# Substitutions in an antibody Fv against a DUF503 protein

The target was a DUF503 domain-containing protein from Poribacteria bacterium.

Target sequence: MRIGICTLYLTISDSQSLKEKRQVLKSLKDQIRNKFNVSIAEVEGQNHRRQAKLGIACIDNDTQNANRVLSKVVSFVEQFRLAEMVNYEIEII

Starting Fv, numbered sequentially along each chain: VH: EVQLVESGGGLVQPGGSLRLSCATSGFTFGKYWLSWVRQAPGKGLVWIGEVDRSGSLINYTPSLKDQFTISRDNAKNTLYLQMNSLRAEDTAVYYCTRVVLRIDGAIIFYIDYWGQGTLVTVSS VL: DIQMTQSPSSLSASVGDRVTITCRASQDIGGNLNWYQQKPGKAPKLLIYYTDSLESGVPSRFSGSGSGTDFTFTISSLQPEDIATYYCQQVLRKSSTFGQGTKLEIK

The predicted pose of the binder on its target:
């Protein structure tokens, strides 16, 4: 059993308020949960108007499967229209 | 009244460059996303790309991003399209569009106004 | 890259007919689909946004429905002024795409 951990560093540059940023992030998190079998939460930047850090976790049989799932999540987020991915990190434990 | 007026189209040689402008009036320019859409004669609509309210986030159709550059000047209420290395298949009417972004339970994007278009012809 | 396929590519119908055009997305786009009308020689015009929301000033005979990958555009009673090409557009991803269009003619 392996645990995959993905950290996403995002900029929501078009956001004009914290309310608007929260709505954007809620939509992104809901889309990820609907498409992938993962846990997701905002882990930092809740009070920052333009920046967000999302934590994502999955459980899988082996390292290759966990990495494949998280890589697909990263690709999905790269296509999300209202955010720019500044960086990401994947760790399998 | 909302107006989007494209200019700068015309005849250009293959391999050439052309810069299109879209002058806008009748609305608060900085509150809207903007986009470019083209249509080859007798063909369908092709989305080129878009720019956010400040000009900082720009998205492109992937096959066009190395050839086209979108920018906006909020002080002049003007949208631009820089086109490089033009080919015959780039011959089209180019439309400037106003894009509404609404965030209310869902993220909603749509084009609510189109310009009249400007014709770009790429021919020897 | 999300492909949008409209059906049919063209159709003819009589005034008063119910007209249905479909749009299929290559992947789930939720409700992120718009419909545009383009009359000959003119720029396109928005009719419907976010699947089923009617733009201001658009006649009520136009409607939209669907979700996910399958979407329908309906004219409940065709009028002569509805001669146009109709396009769907997905707006979910960074690269938006249009359907190939459906040309509507009056018999």
């Amino acid at each position: 059993m392996r645990i995959g951990i993905c950290t996403l560093y995002l900029t929501i540059s078009d956001s004009q308020s914290l309310k608007e940023k929260r709505q954007v992030l809620k939509s992104l998190k809901d889309q990820i949960r609907n498409k992938f079998n993962v846990s997701i939460a905002e882990v930092e930047g809740q009070n920052h108007r333009r920046q967000a850090k999302l934590g994502i976790a999955c459980i899988d049989n082996d390292t290759q499967n966990a990495n494949r799932v998280l890589s697909k999540v990263v690709s999905f987020v790269e296509q999300f229209r209202l955010a720019e991915m500044v960086n990401y990190e994947i760790e399998i434990i | 009244e909302v107006q989007l007026v494209e200019s700068g189209g015309g005849l250009v040689q293959p391999g050439g460059s052309l810069r299109l402008s879209c002058a806008t009036s009748g609305f608060t320019f900085g509150k809207y996303w903007l986009s470019w859409v083209r249509q080859a004669p007798g063909k369908g609509l092709v989305w080129i790309g878009e720019v956010d309210r400040s000009g900082s986030l720009i998205n492109y159709t992937p096959s066009l991003k190395d050839q086209f550059t979108i920018s906006r000047d909020n002080a002049k209420n003007t949208l631009y399209l820089q086109m490089n290395s033009l080919r015959a298949e780039d011959t089209a009417v180019y439309y400037c569009t106003r894009v509404v972004l609404r965030i209310d339970g869902a993220i909603i994007f749509y084009i609510d106004y189109w310009g009249q278009g400007t014709l770009v012809t790429v021919s020897s | 890259d999300i492909q949008m396929t409209q059906s049919p590519s063209s159709l003819s119908a009589s005034v008063g007919d119910r007209v249905t055009i479909t749009c299929r997305a290559s992947q789930d786009i939720g409700g992120n689909l718009n419909w545009y009308q383009q009359k000959p020689g003119k720029a396109p015009k928005l009719l419907i946004y976010y699947t089923d929301s009617l733009e201001s000033g658009v006649p009520s005979r136009f409607s939209g429905s669907g979700s996910g990958t399958d979407f329908t555009f309906t004219i409940s009673s065709l009028q002569p002024e509805d001669i146009a090409t109709y396009y769907c557009q997905q707006v979910l991803r960074k690269s938006s795409t249009f359907g190939q269009g459906t040309k509507l003619e009056i018999k």

The structures and binding effects described here, however plausible, were predicted rather than measured.

## VH S56F/G105R

VH S56 in CDR-H2 grazed target S13 and E84, while VH G105 in CDR-H3 had no stable partner. With S56F/G105R, computed binding stayed about level, and the starting design remained the parent. VH F56 lay against target R50 and VH D52 gained a hydrogen bond to target S13, but the new arginine found no partner. The added contacts brought no evident benefit.

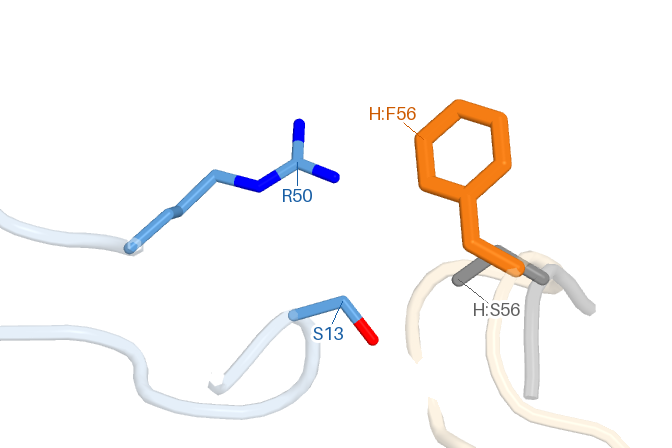
VH S56F is shown with target S13 and R50, with the old side chain gray, the new one orange and target residues blue. These views use one predicted model apiece and draw its polar contacts as dashes; a bond that most other predictions lack is treated as absent in the text.

## VH N59R and VL R93F

VH N59 in CDR-H2 brushed target R81, and VL R93 in CDR-L3 rested on target Q79. The candidate with arginine and phenylalanine in their places scored much like the parent and was set aside. VH R59 formed a salt bridge with target E84, as did VL K94, and VL F93 covered target F76 and Q79. These favorable-looking contacts left the flat result unexplained.

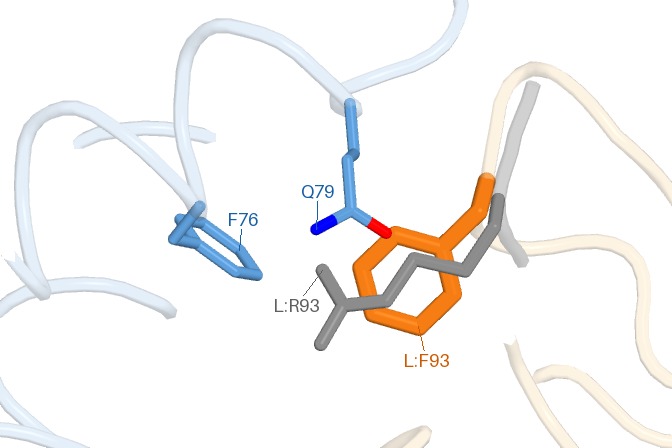
VL R93F is shown with target F76 and Q79.

## VH L101W

VH L101 in CDR-H3 sat against target L82. Substituting tryptophan made little difference in silico, so leucine stayed. The indole hydrogen-bonded to target D14 and reached target E20 and V24 as well as L82. The site apparently had room for a large ring without rewarding it.

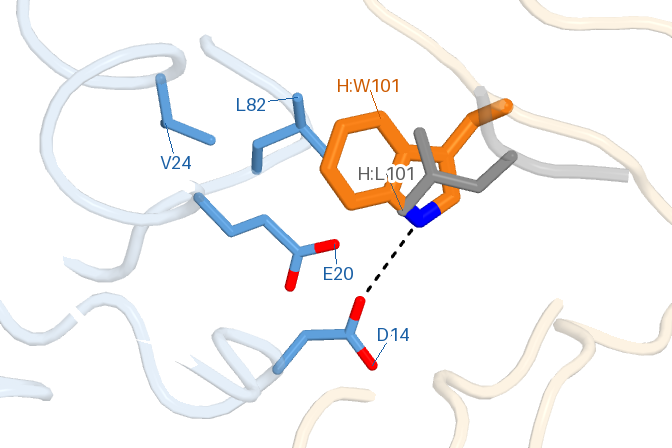
VH L101W is shown with target D14, E20, V24 and L82.

## VL L92E/R93Y

In CDR-L3, VL L92 skimmed target Q31 and R81, and VL R93 leaned on target Q79. L92E/R93Y performed about as well as the parent in silico and was not kept. The glutamate remained as peripheral as the leucine, and the tyrosine only grazed target Q79 and R81. Probably neither original side chain contributed much.

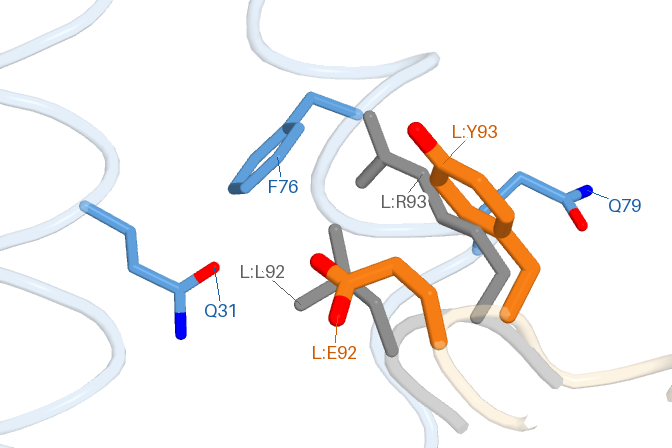
VL L92E/R93Y is shown with target Q31, F76 and Q79.

## VH L101V/G105K

This candidate shortened VH L101, which contacted target L82, and put lysine at the unengaged VH G105. Computed binding hardly moved, and the parent stood. VH V101 scarcely reached target L82, the lysine had no lasting contact, and VH L57 came away from target E84. Together with the tryptophan result, this suggested that size mattered little at VH 101.

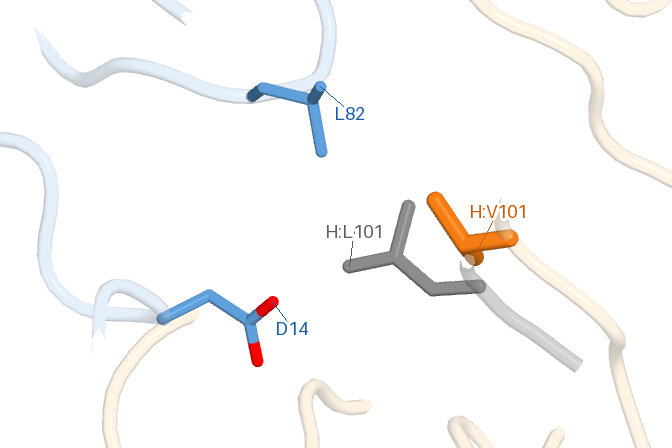
VH L101V is shown with target D14 and L82.

## VH L101V and VL R93E

Valine again replaced VH L101 beside target L82, now with a charge reversal at VL R93 beside target Q79. The candidate was on a par with the parent by the score, and neither substitution was retained. The valine again fell short of firm contact, while VL E93 still met target Q79 and made a backbone hydrogen bond to target R81. A positive charge at VL 93 seemed dispensable.

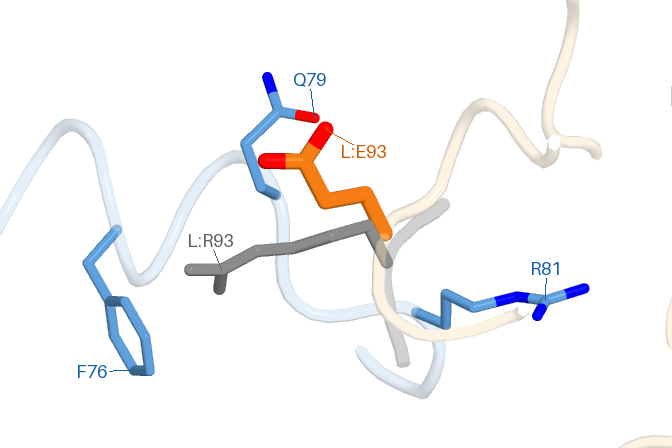
VL R93E is shown with target F76, Q79 and R81.

## VH I103L

VH I103 in CDR-H3 touched Q23 on a target helix. With leucine there, the modelled interface improved, and this candidate became the parent. VH L103 spread across target E20, Q23 and V24 and added a backbone hydrogen bond to Q23, although VL K94 lost its packing against target R81. Because the two side chains are isomers, shape was the likely cause: branching farther from the backbone may have let the loop settle against the helix.

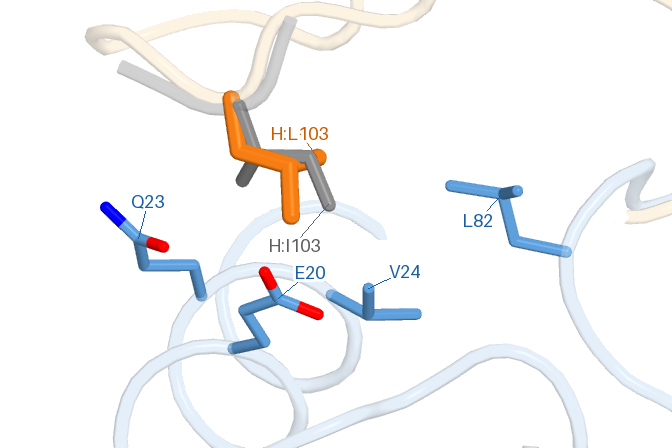
VH I103L is shown with target E20, Q23, V24 and L82.

## VH S56G and VL L92P

Glycine replaced VH S56, which lightly touched target S13, and proline replaced VL L92, at the fringe of target Q31 and R81. The candidate underperformed in silico and was dropped. Both new residues made only glancing contact, and neighboring VL R93 lost its packing against target Q79. Proline may have distorted CDR-L3, or glycine may have loosened CDR-H2; the effects were not separated.

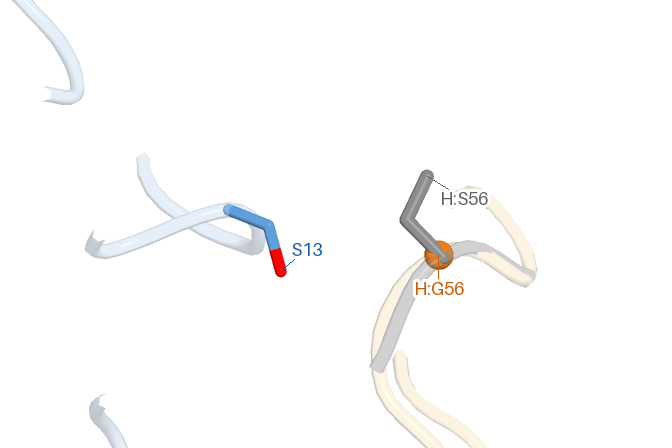
VH S56G is shown with target S13.

## VH E50R/L101Y

VH E50 in CDR-H2 formed a salt bridge with target R81, and VH L101 lay against target L82. Computed binding went down with E50R/L101Y, so the parent was kept. The tyrosine still met target L82, but the salt bridge was gone, and VH L103 lost its contact with target E20 and its hydrogen bond to target Q23. New hydrogen bonds from VL N32 and L92 to target R81 did not compensate. Since VH 101 had tolerated tryptophan, the likelier cause was placing a positive charge near target R81.

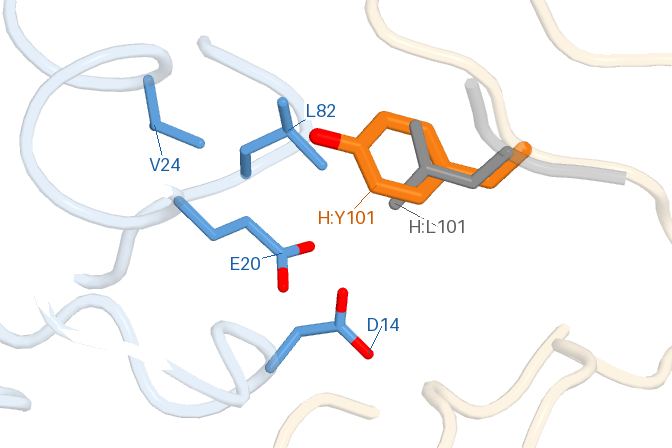
VH L101Y is shown with target D14, E20, V24 and L82.

## VL G30E/L92F

VL G30 in CDR-L1 had no stable contact, and VL L92 only brushed target Q31 and R81. G30E/L92F outperformed the parent in silico, and both substitutions were carried forward. VL E30 hydrogen-bonded to target N34, while VL F92 settled against the helical target residues Q31 and F76. The ring plausibly filled a gap that leucine could not span, though this candidate alone could not apportion the gain.

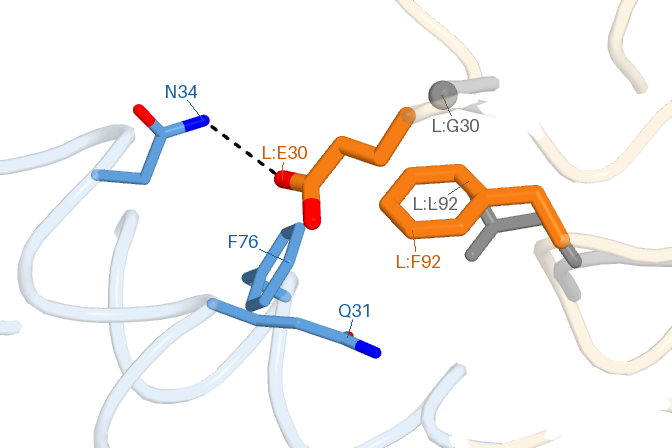
VL G30E/L92F is shown with target Q31, N34 and F76.

## VL F92L

VL F92, lying against target Q31 and F76, was returned to leucine with VL E30 left in place. The reversion was inferior by the score and was discarded. Leucine merely grazed target R81, and VL V91 lost its packing against that arginine. The decline came despite a new salt bridge from VL E30 to target K35, supporting a contribution from phenylalanine itself.

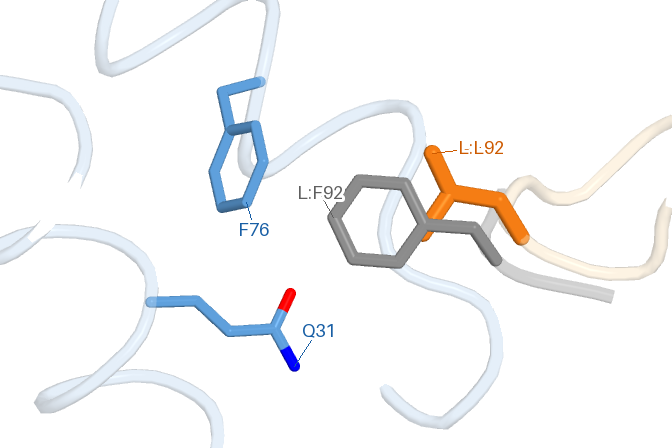
VL F92L is shown with target Q31 and F76.

## VH G105L and VL V91L

Leucine replaced both VH G105, which now skimmed target S27, and VL V91, which held target R81 through packing and a backbone hydrogen bond. The modelled interface deteriorated, leaving the parent unchanged. VH L105 found no stable partner. VL L91 preserved the interactions with target R81, but adjacent VL F92 lost target Q31. Extra bulk at VL 91 may have displaced the ring, although a cost from losing the glycine could not be excluded.

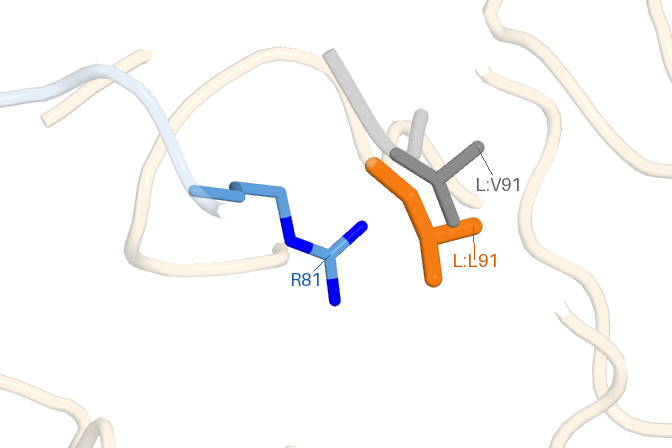
VL V91L is shown with target R81.

## VH L103V/G105S

VH L103 covered target E20, Q23 and V24, while VH G105 lay at the edge of target S27. L103V/G105S lowered computed binding and was not adopted. Valine retained target Q23 and V24 but lost E20 and the backbone hydrogen bond, and serine made no steady contact. VL F92 also came off target Q31 and F76. Valine is beta-branched like the original isoleucine, which fitted a preference for leucine's shape, but serine may have shared the responsibility.

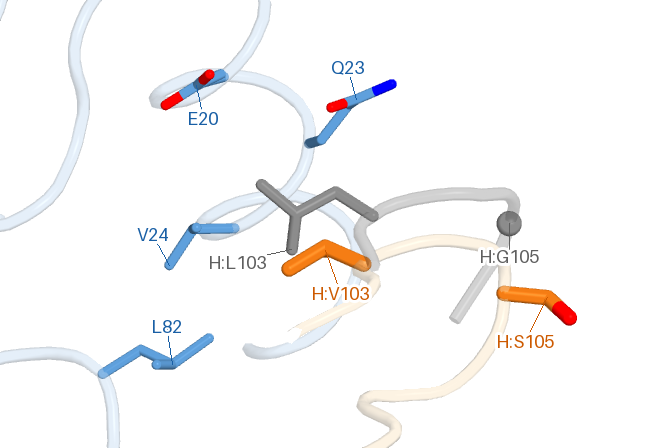
VH L103V/G105S is shown with target E20, Q23, V24 and L82.

## VH F109M and VL R93T

VH F109 in CDR-H3 contacted target R81 and L82, and VL R93 now rested on target F76 and Q79. With methionine and threonine in their places, computed binding went up, and the candidate became the parent. VH M109 kept only target R81 and VL T93 only target Q79, while VL K94 gained a hydrogen bond to the backbone of target A83. The contacts did not clearly explain the gain; slimmer side chains may have eased crowding, but neither substitution was tested alone.

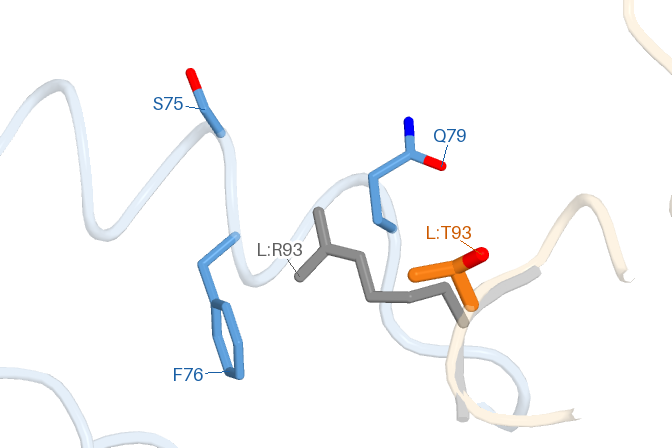
VL R93T is shown with target S75, F76 and Q79.

## VH W33F and VL F92L

VH W33 in CDR-H1 hydrogen-bonded to target D14 and lay against target D14 and L82, while VL F92 met target Q31 and F76. The candidate combining VH W33F with VL F92L underperformed in silico and was rejected. VH F33 kept the packing but had no ring nitrogen to donate the hydrogen bond, and VL L92 made only faint contact. The reversion had already been unfavorable alone, so the separate cost of W33F remained uncertain.

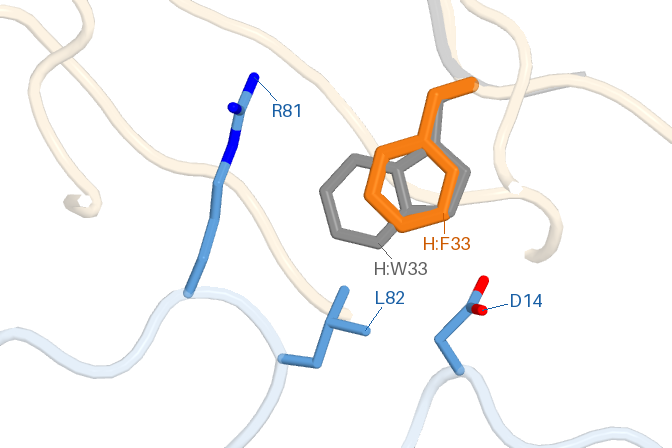
VH W33F is shown with target D14, R81 and L82.

## VH I103L/F109M and VL G30E/L92F/R93T

The best design carried these five substitutions. It was far superior to the start by the score, and its interface was predicted with confidence.

Final sequence: VH: EVQLVESGGGLVQPGGSLRLSCATSGFTFGKYWLSWVRQAPGKGLVWIGEVDRSGSLINYTPSLKDQFTISRDNAKNTLYLQMNSLRAEDTAVYYCTRVVLRLDGAIIMYIDYWGQGTLVTVSS VL: DIQMTQSPSSLSASVGDRVTITCRASQDIEGNLNWYQQKPGKAPKLLIYYTDSLESGVPSRFSGSGSGTDFTFTISSLQPEDIATYYCQQVFTKSSTFGQGTKLEIK

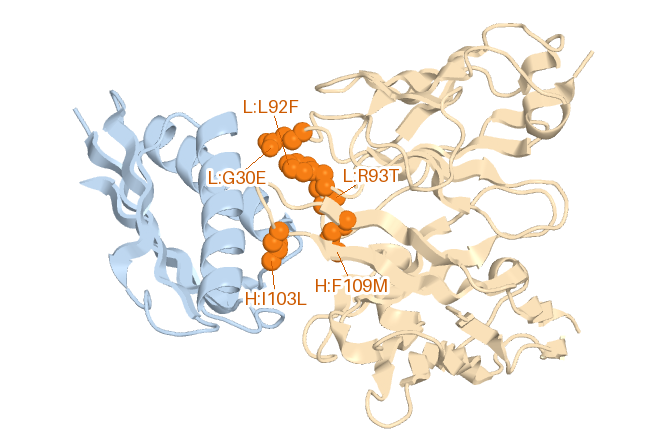
The whole final complex is shown with the target pale blue, the binder pale orange and the side chains that differ from the start as orange spheres.

## What the predictions favored

The predictions favored a binder that surrounded the target loop at F80, R81 and L82. Target R81 was met by an acid at VH 50, by VH M109 and by the compact VL V91. Target L82 lay among the hydrophobic VH W33, L57, L101 and I107. VH W33 and R53 supplied hydrogen bonds and a complementary charge to target D14, and VL K94 bonded to the target backbone at E78, Q79 and A83. The roles of VH R53, L57 and I107 and of VL K94 rested on contacts alone, as they were never varied.

The clearest preferences lay against the target helices: leucine at VH 103 for target E20, Q23 and V24, and phenylalanine at VL 92 for target Q31 and F76. VH M109 and VL T93 were favored as a pair. The value of VL E30 was unresolved, and its hydrogen bond to target N34 was absent from the final model.

VH 101 tolerated varied sizes and VL 93 varied charges, while candidates adding contacts at VH 56 or 59 gained nothing evident. The predictions argued against beta-branching at VH 103 and leucine at VL 92. On the weaker evidence of paired substitutions, they also disfavored a positive charge at VH 50, proline at VL 92 and more bulk at VL 91.